Antibody Fv design against a DUF4286 domain-containing protein from Cytophagales

Target sequence (its residues carry no prefix): MILYNVTVAIEKTVEEDWKVWMRDIHIPEVMATGAFVEHKFFRVMKEEEESSSYSIQYFAENHSKLQTYLGQHAPGLQQKAGDAFPGKFAAFRTLLQEVE

Starting Fv (heavy chain H: and light chain L:, each numbered sequentially): VH: EVQLQESGPSLVKPSQTLSLTCSVTGDSITSGDWSWIRKFPGNKLEYMGYILSGDGTLYHPSLKSRISITRDTSKNQYYLQLNSVTTEDTATYYCARYNGGYWGQGTSVTVSS VL: DIVLTQSPATLSVTPGDSVSLSCRASQSVAKFLHWYQQKSHESPRLLIKYADRLESGIPSRFSGSGSGTDFTLSINSVETEDFGMYFCQQIRPGLTTFGGGTKLEIK

Predicted complex (target, then binder):
């Protein structure tokens, strides 16, 4: 199992709108790509003054499905996120392999 | 400039499959997401679904059992198939870029015996 | 489904008047609502994204406001080319719906 983890720092002024957008629009679109079998959506338990941080975890069965997502789907979905919340968030990504 | 053009039959019999083509010029269909929308008599609009740049699809739940949206990147076209049509599927059908900024001219389809 | 109710159904105005068109959602859609214009025998044209973001190339006399369930499209000093239908759209994947429209017509 491969975990594609996206950490997002979102400005508090748009955080509630962004959470609705993530739940109702963006995560469903990511899942519709067929690359991932499951997702989890967590708030990072750290208080900051101007932003909140979140972890969105997407679970791929193998590297091939993840590489297809990164090559074919991710650029368009990232563009849509930037269009929806221009200048309101920063994101970084971490790939994790399940330890068996 | 992105341009979209619908094509297909103007008359379809009940229980048949409605098949429409959208031809896109001025942009690659792999660079964006592409929708089908219809307008019923009486000006009611319904969003039918869309295909993502990476080939995933999302459909309106009421249509999910009978709708299919596909594409051919070599022709720069995408397609609507709507199975088992009834007279209630009579509408003007539009293809559009997902962001709503570019629409085709629309094609009128009548479902009648 | 999220029902969008637009009011009034018809607005009759003289060029130069300023108007406001209402869209109300049956449940909160946050700011994920778009506004379109459709003139007779034309395709819809996107005016406003995300409740209040003016689309590129749209005249500044158009503006949007609202969040949650109550949304307004405003047109300052209506011009003759503004007559036609106006629709709101909420943008949930698989649950996307449109309002019934408001017709803006010359008095």
């Amino acid at each position: 199992m491969i975990l594609y983890n996206v950490t997002v720092a979102i400005e508090k002024t748009v955080e509630e709108d962004w959470k609705v957008w993530m739940r109702d629009i963006h995560i469903p679109e990511v899942m519709a790509t067929g690359a991932f079998v499951e997702h989890k959506f967590f708030r990072v338990m750290k208080e900051e003054e101007e932003s909140s941080s979140y972890s969105i975890q997407y679970f791929a069965e193998n590297h091939s499905k993840l590489q297809t997502y990164l090559g074919q789907h991710a650029p368009g979905l990232q563009q849509k996120a930037g269009d929806a919340f221009p200048g309101k968030f920063a994101a970084f990504r971490t790939l994790l392999q399940e330890v068996e | 400039e992105v341009q979209l053009q619908e094509s297909g039959p103007s008359l379809v019999k009940p229980s048949q499959t409605l098949s429409l083509t959208c031809s896109v010029t001025g942009d690659s269909i792999t660079s964006g997401d592409w929708s089908w929308i219809r307008k019923f008599p009486g000006n009611k609009l319904e969003y039918m679904g869309y295909i993502l740049s990476g080939d995933g699809t999302l459909y309106h739940p009421s249509l999910k059992s009978r709708i299919s949206i596909t594409r051919d990147t070599s022709k720069n076209q995408y397609y609507l198939q709507l199975n088992s049509v009834t007279t209630e599927d009579t509408a003007t059908y539009y293809c559009a870029r997902y962001n709503g900024g570019y629409w085709g001219q629309g094609t009128s389809v009548t479902v009648s015996s | 489904d999220i029902v969008l109710t637009q009011s009034p159904a018809t607005l009759s105005v003289t060029p130069g008047d300023s108007v406001s068109l209402s869209c109300r959602a049956s449940q909160s859609v946050a700011k994920f609502l778009h506004w379109y214009q459709q003139k007779s025998h034309e395709s819809p044209r996107l005016l406003i994204k995300y409740a209040d973001r003016l689309e590129s190339g749209i005249p500044s006399r158009f503006s949007g406001s609202g969040s949650g369930t109550d949304f307004t499209l405003s047109i300052n000093s209506v011009e003759t080319e503004d007559f036609g239908m106006y629709f709101c759209q909420q943008i949930r994947p698989g649950l996307t719906t449109f309002g019934g429209g408001t017709k803006l017509e010359i008095k």

All structures and binding outcomes here are predictions drawn from modelled interfaces, and none was measured.

Step 1. L:R53->Q, in CDR-L2, was predicted to impair binding relative to the starting design, the first reference. The arginine had hydrogen-bonded to the backbone of D83 and A84 and lain against P86, where a target helix gives way to a loop. With glutamine, the complex could not be modelled reliably. A shorter, neutral side chain probably served those backbone groups less well than a long, positively charged donor, and the arginine stayed.

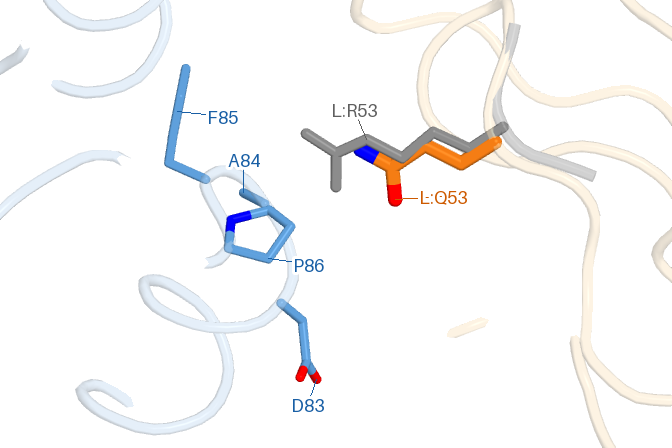
L:R53->Q beside D83, A84, F85 and P86, with the old side chain in gray, the new one in orange and target residues in blue. Each close-up shows one of several predicted models, with close polar atoms joined by dashes; the description keeps to bonds found in a majority of the models.

Step 2. H:D55->G, in CDR-H2, came out ahead in the prediction and became the reference. Aspartate and glycine alike only grazed H73. Elsewhere, H:L58 gained contact with P28, while H:Y98 eased away from K80. These shifts did not clearly explain the gain, though shedding an unpaired charge or giving the loop more backbone freedom may have helped.

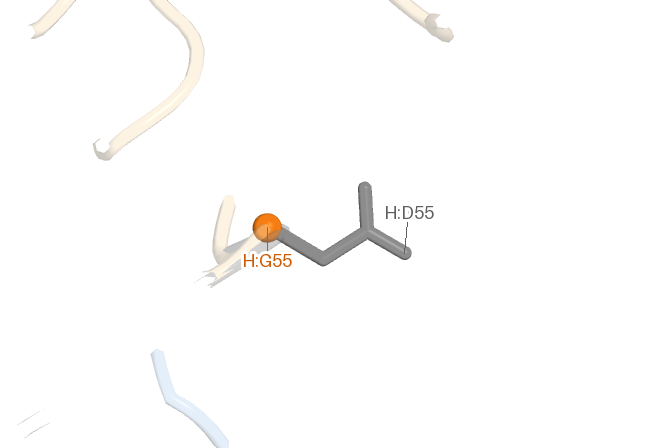
H:D55->G, with no target residue near enough to be drawn.

Step 3. H:D33->N, in CDR-H1, was expected to reduce affinity sharply and was dropped. The aspartate had rested against K80 and formed a salt bridge with it, although it also sat near the like charge of E29. The asparagine variant had no dependable binding geometry. Since asparagine keeps roughly the same shape without the charge, the pairing with K80 appeared to be worth much more than any relief from repulsion by E29.

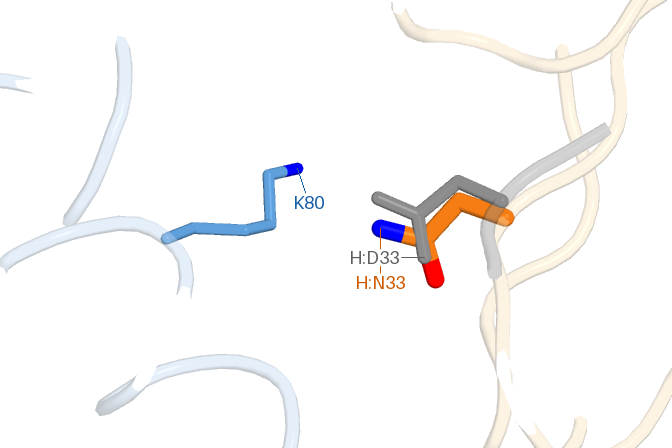
H:D33->N near K80, with the variant superimposed on the earlier design's pose.

Step 4. With H:L58->F, in CDR-H2, the design came out behind in the prediction. Phenylalanine covered the same helical patch as leucine, made up of P28, E29 and A32. H:Y98 also regained K80 and L:Y50 reached D83, so the contacts did not account for the decline. The flat ring may simply have fitted that surface less well than the branched leucine, which was retained.

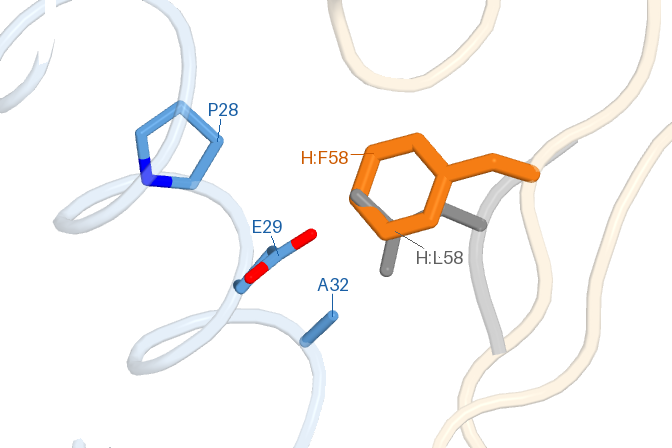
H:L58->F alongside P28, E29 and A32.

Step 5. L:P93->W, in CDR-L3, was predicted to impair binding severely. The proline had been seated against D24 and I25, and with tryptophan in its place the Fv found no convincing placement on the target. The change both removed a backbone constraint and put a large indole close to the helix, and either could have upset the loop. The reference kept its proline.

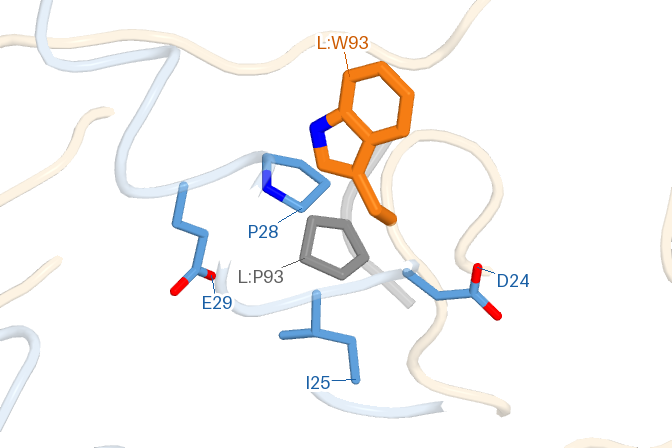
L:P93->W with D24, I25, P28 and E29.

Step 6. For L:F32->Y, in CDR-L1, the prediction put the variant far behind, and it was set aside. The phenylalanine had nestled among D17, W21, I25 and F85, a largely hydrophobic group. Tyrosine adds only a hydroxyl, yet the modelled complex became unreliable. The likely reading was that this site had neither room nor a good hydrogen-bond partner for a polar group at the tip of the ring.

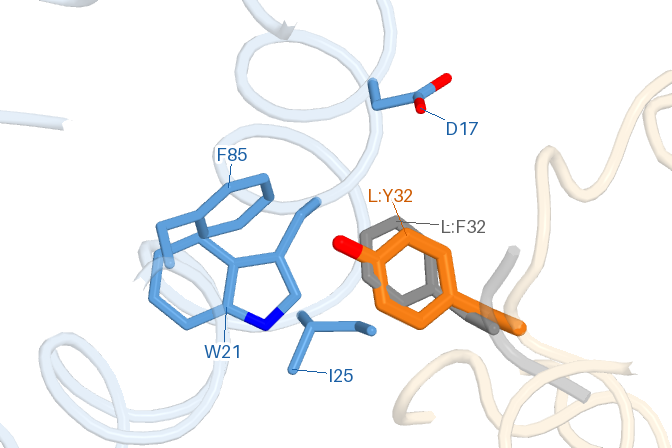
L:F32->Y among D17, W21, I25 and F85.

Step 7. L:K31->Y, one position earlier in CDR-L1, was expected to reduce affinity greatly. The lysine had made only a glancing contact with D17, so little direct interaction stood to be lost. The tyrosine variant gave no trustworthy complex to inspect, but a bulky, rigid ring may have crowded the target or disturbed the neighbouring L:F32. The change was not kept.

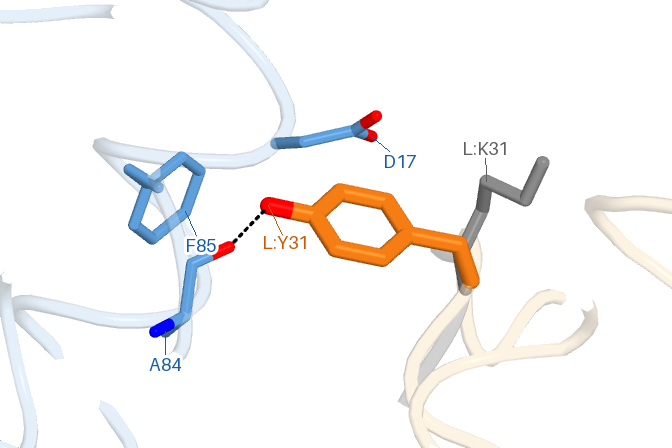
L:K31->Y near D17, A84 and F85.

Step 8. H:G54->I, in CDR-H2, fell far behind the reference in the prediction and was discarded. The glycine lay lightly against Q72 and H73, and in the starting model its backbone had hydrogen-bonded to H73. Isoleucine left the binding geometry uncertain. Glycine can approach a helix closely and adopt backbone angles that a beta-branched residue resists, and either property may have been needed here.

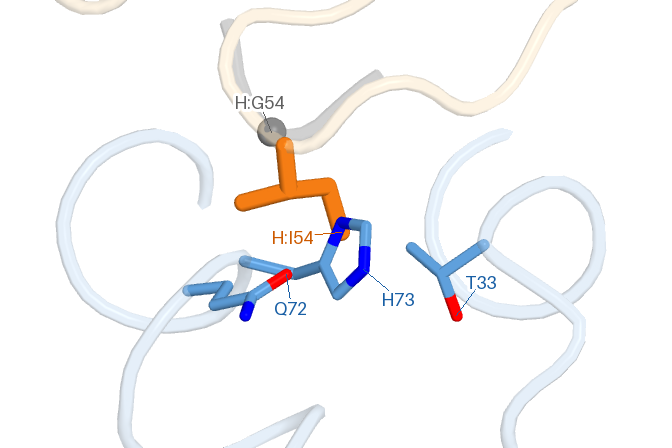
H:G54->I near T33, Q72 and H73, with the variant overlaid on the earlier design's pose.

Step 9. H:Y98->K, in CDR-H3, was predicted to impair binding badly, so the tyrosine remained. In the reference it only skimmed E29 and K80. A lysine could in principle have paired with E29, but no credible complex emerged. It may instead have been repelled by K80 or competed for H:D33, or the ring may have been supporting the surrounding loops. The sparse original contacts could not settle which.

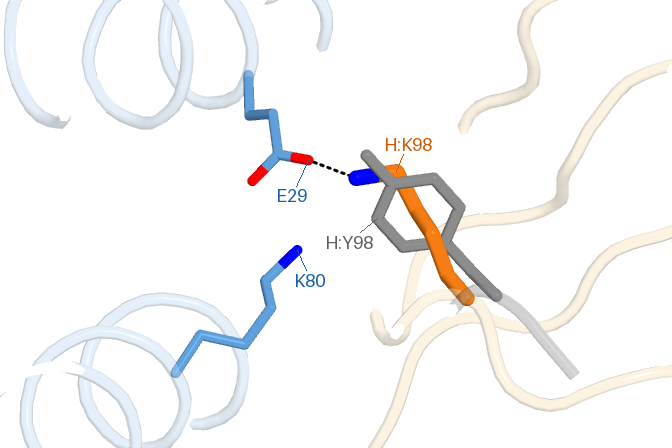
H:Y98->K with E29 and K80.

Step 10. A large drop in affinity was expected from H:S53->L, in CDR-H2, and the change was rejected. The serine had just brushed G76, and the leucine variant could not be placed on the target with any certainty. Because G76 has no side chain, the serine was approaching the helix backbone itself, which probably left too little space for leucine.

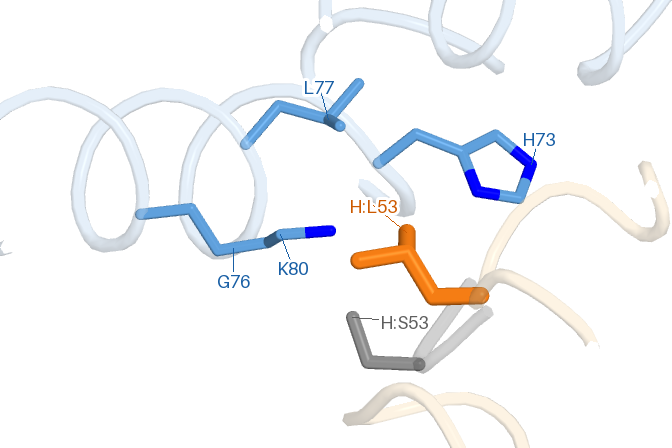
H:S53->L facing H73, G76, L77 and K80.

Step 11. L:K31->I was predicted to improve binding and joined H:D55->G in the reference. Where lysine had only grazed D17, isoleucine made a real packing contact with it. Giving up a positive charge beside an aspartate might seem costly, but the lysine had formed no salt bridge. Taken with the tyrosine in step 7, this suggested that the position suited a compact nonpolar side chain and could not take a large ring.

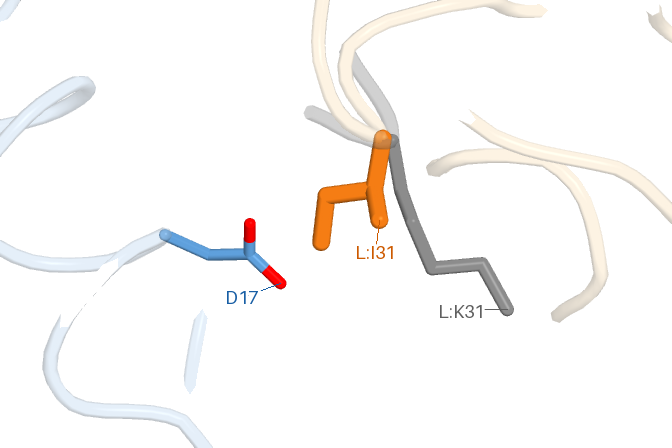
L:K31->I next to D17.

Step 12. H:S53->N came out behind the new reference in the prediction, and serine was kept. Asparagine made the same marginal contact with G76, so the contacts offered no explanation. The setback was milder than with leucine, consistent with a cramped position where added bulk was unwelcome but a polar group was easier to tolerate.

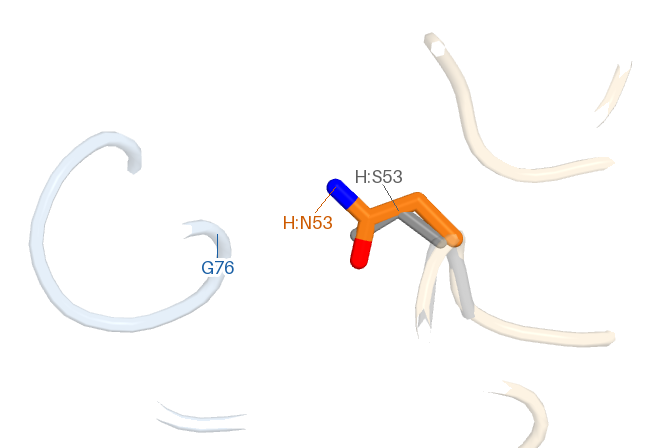
H:S53->N opposite G76.

Step 13. H:G54->E was expected to reduce affinity steeply and was not carried forward. In the current reference, the glycine backbone hydrogen-bonded to Q72. With glutamate, the model no longer settled on a reliable arrangement. A flexible, charged side chain had now fared as poorly as a branched, hydrophobic one, which pointed to space or backbone conformation as the constraint.

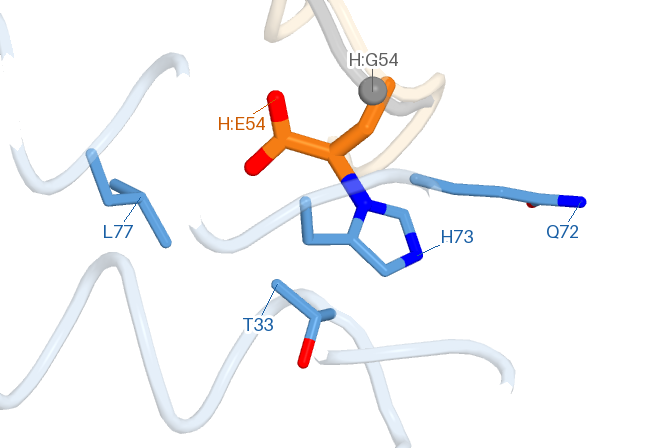
H:G54->E with T33, Q72, H73 and L77.

Step 14. With H:G56->A, also in CDR-H2, the design came out far ahead in the prediction and became the reference. The glycine had sat at the edge of contact with A32, T33 and H73, whereas the alanine methyl rested against T33. H:L58 lost its contact with P28 at the same time. The methyl probably filled a small gap at little desolvation cost, and it may also have steadied a loop that had held three consecutive glycines since step 2.

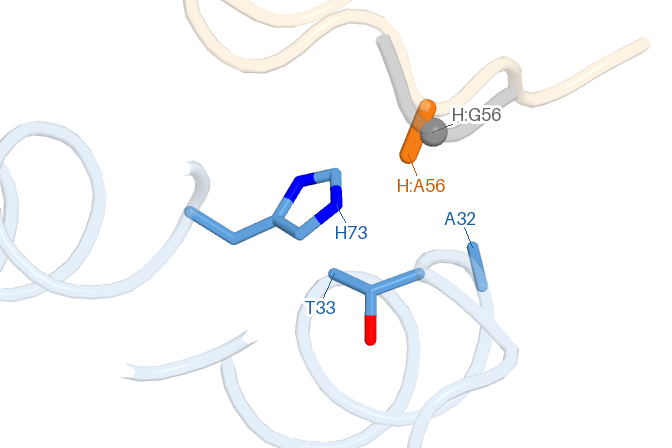
H:G56->A beside A32, T33 and H73.

Step 15. H:S53->N, now on the background containing H:A56, was predicted to impair binding. Asparagine grazed Q72 as well as G76 but formed no substantial interaction. Across the interface, L:P93 gained contact with I25, while L:R92 lost V20 and L:G94 lost its backbone hydrogen bond to D24. The larger residue may have nudged the whole Fv, at some cost to CDR-L3. Serine again stayed.

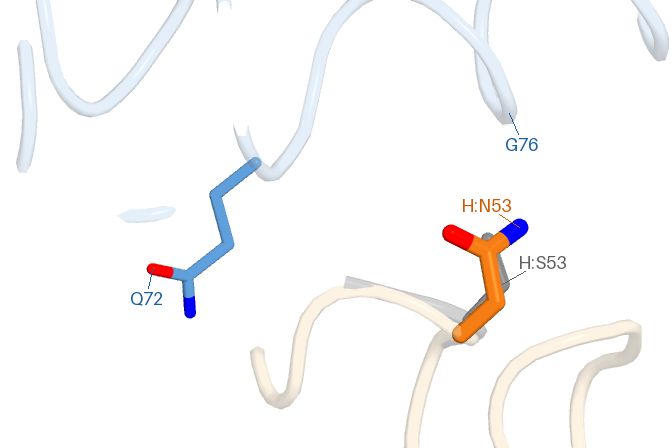
H:S53->N near Q72 and G76.

Step 16. H:G54->H was predicted to impair binding drastically, leaving the reference unchanged. The glycine still made its backbone hydrogen bond to Q72, and the histidine variant yielded no dependable model of the complex. Isoleucine, glutamate and histidine have little in common chemically, so the simplest inference was that a side chain of any such size disrupted the close approach of this loop.

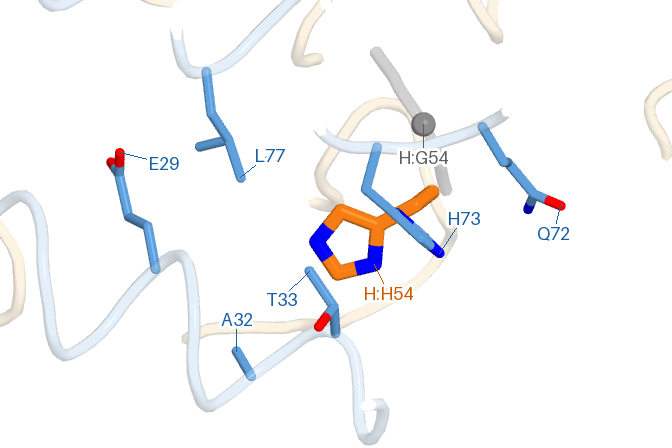
H:G54->H, superimposed on the earlier design's pose, with E29, A32, T33, Q72, H73 and L77.

Step 17. L:G94->F, in CDR-L3, came out about level in the prediction, and the reference kept its glycine. Phenylalanine preserved the backbone-to-backbone hydrogen bond with D24 and added side-chain contacts with D24, I25 and P28. There was evidently room for the ring in the model, but the extra contact brought no clear gain, perhaps because it was offset by loop strain or by partial burial of the D24 charge.

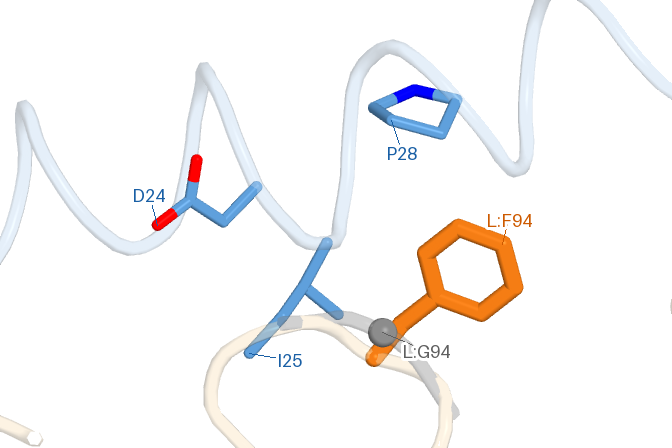
L:G94->F against D24, I25 and P28.

The best design overall was the reference from step 14, carrying H:D55->G, L:K31->I and H:G56->A. Its interface was modelled with confidence, and it came out far ahead of the starting Fv in the prediction.

Final Fv: VH: EVQLQESGPSLVKPSQTLSLTCSVTGDSITSGDWSWIRKFPGNKLEYMGYILSGGATLYHPSLKSRISITRDTSKNQYYLQLNSVTTEDTATYYCARYNGGYWGQGTSVTVSS VL: DIVLTQSPATLSVTPGDSVSLSCRASQSVAIFLHWYQQKSHESPRLLIKYADRLESGIPSRFSGSGSGTDFTLSINSVETEDFGMYFCQQIRPGLTTFGGGTKLEIK

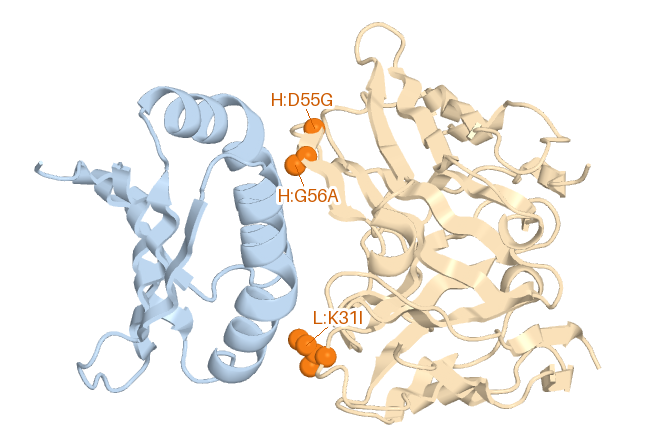
The whole final complex, with the target in pale blue, the binder in pale orange and the side chains that differ from the start as orange spheres.

For this mostly helical site, the predictions favored a few specific anchors. These were a carboxylate at H:33 to pair with K80, an arginine at L:53 to reach the backbone of D83 and A84, and a phenylalanine at L:32 against D17, V20 and W21. The final model also had L:R92 in a salt bridge with D24, H:Y50 hydrogen-bonded to E29, and nonpolar contacts from H:L52 to E29, L:I91 to I25 and L:Y50 to A84, although none of those positions was varied.

Around the anchors, the predictions favored small or aliphatic residues: isoleucine at L:31 against D17, alanine at H:56 against T33 and leucine at H:58 over E29 and A32. Where CDR-H2 approached the helix bearing Q72 and G76, they preferred serine at H:53 and glycine at H:54, and glycine also beat aspartate at H:55. Proline at L:93 and tyrosine at H:98 were worth keeping, while L:94 accepted either glycine or phenylalanine.

The changes to avoid, on these predictions, were neutralizing H:D33 or L:R53, adding a hydroxyl to L:F32, placing lysine at H:98, enlarging H:S53 or H:G54, and putting aromatic rings at L:31, L:93 or H:58. The modelled target rewarded modest, close-fitting substitutions, and extra contact alone did not ensure better predicted binding.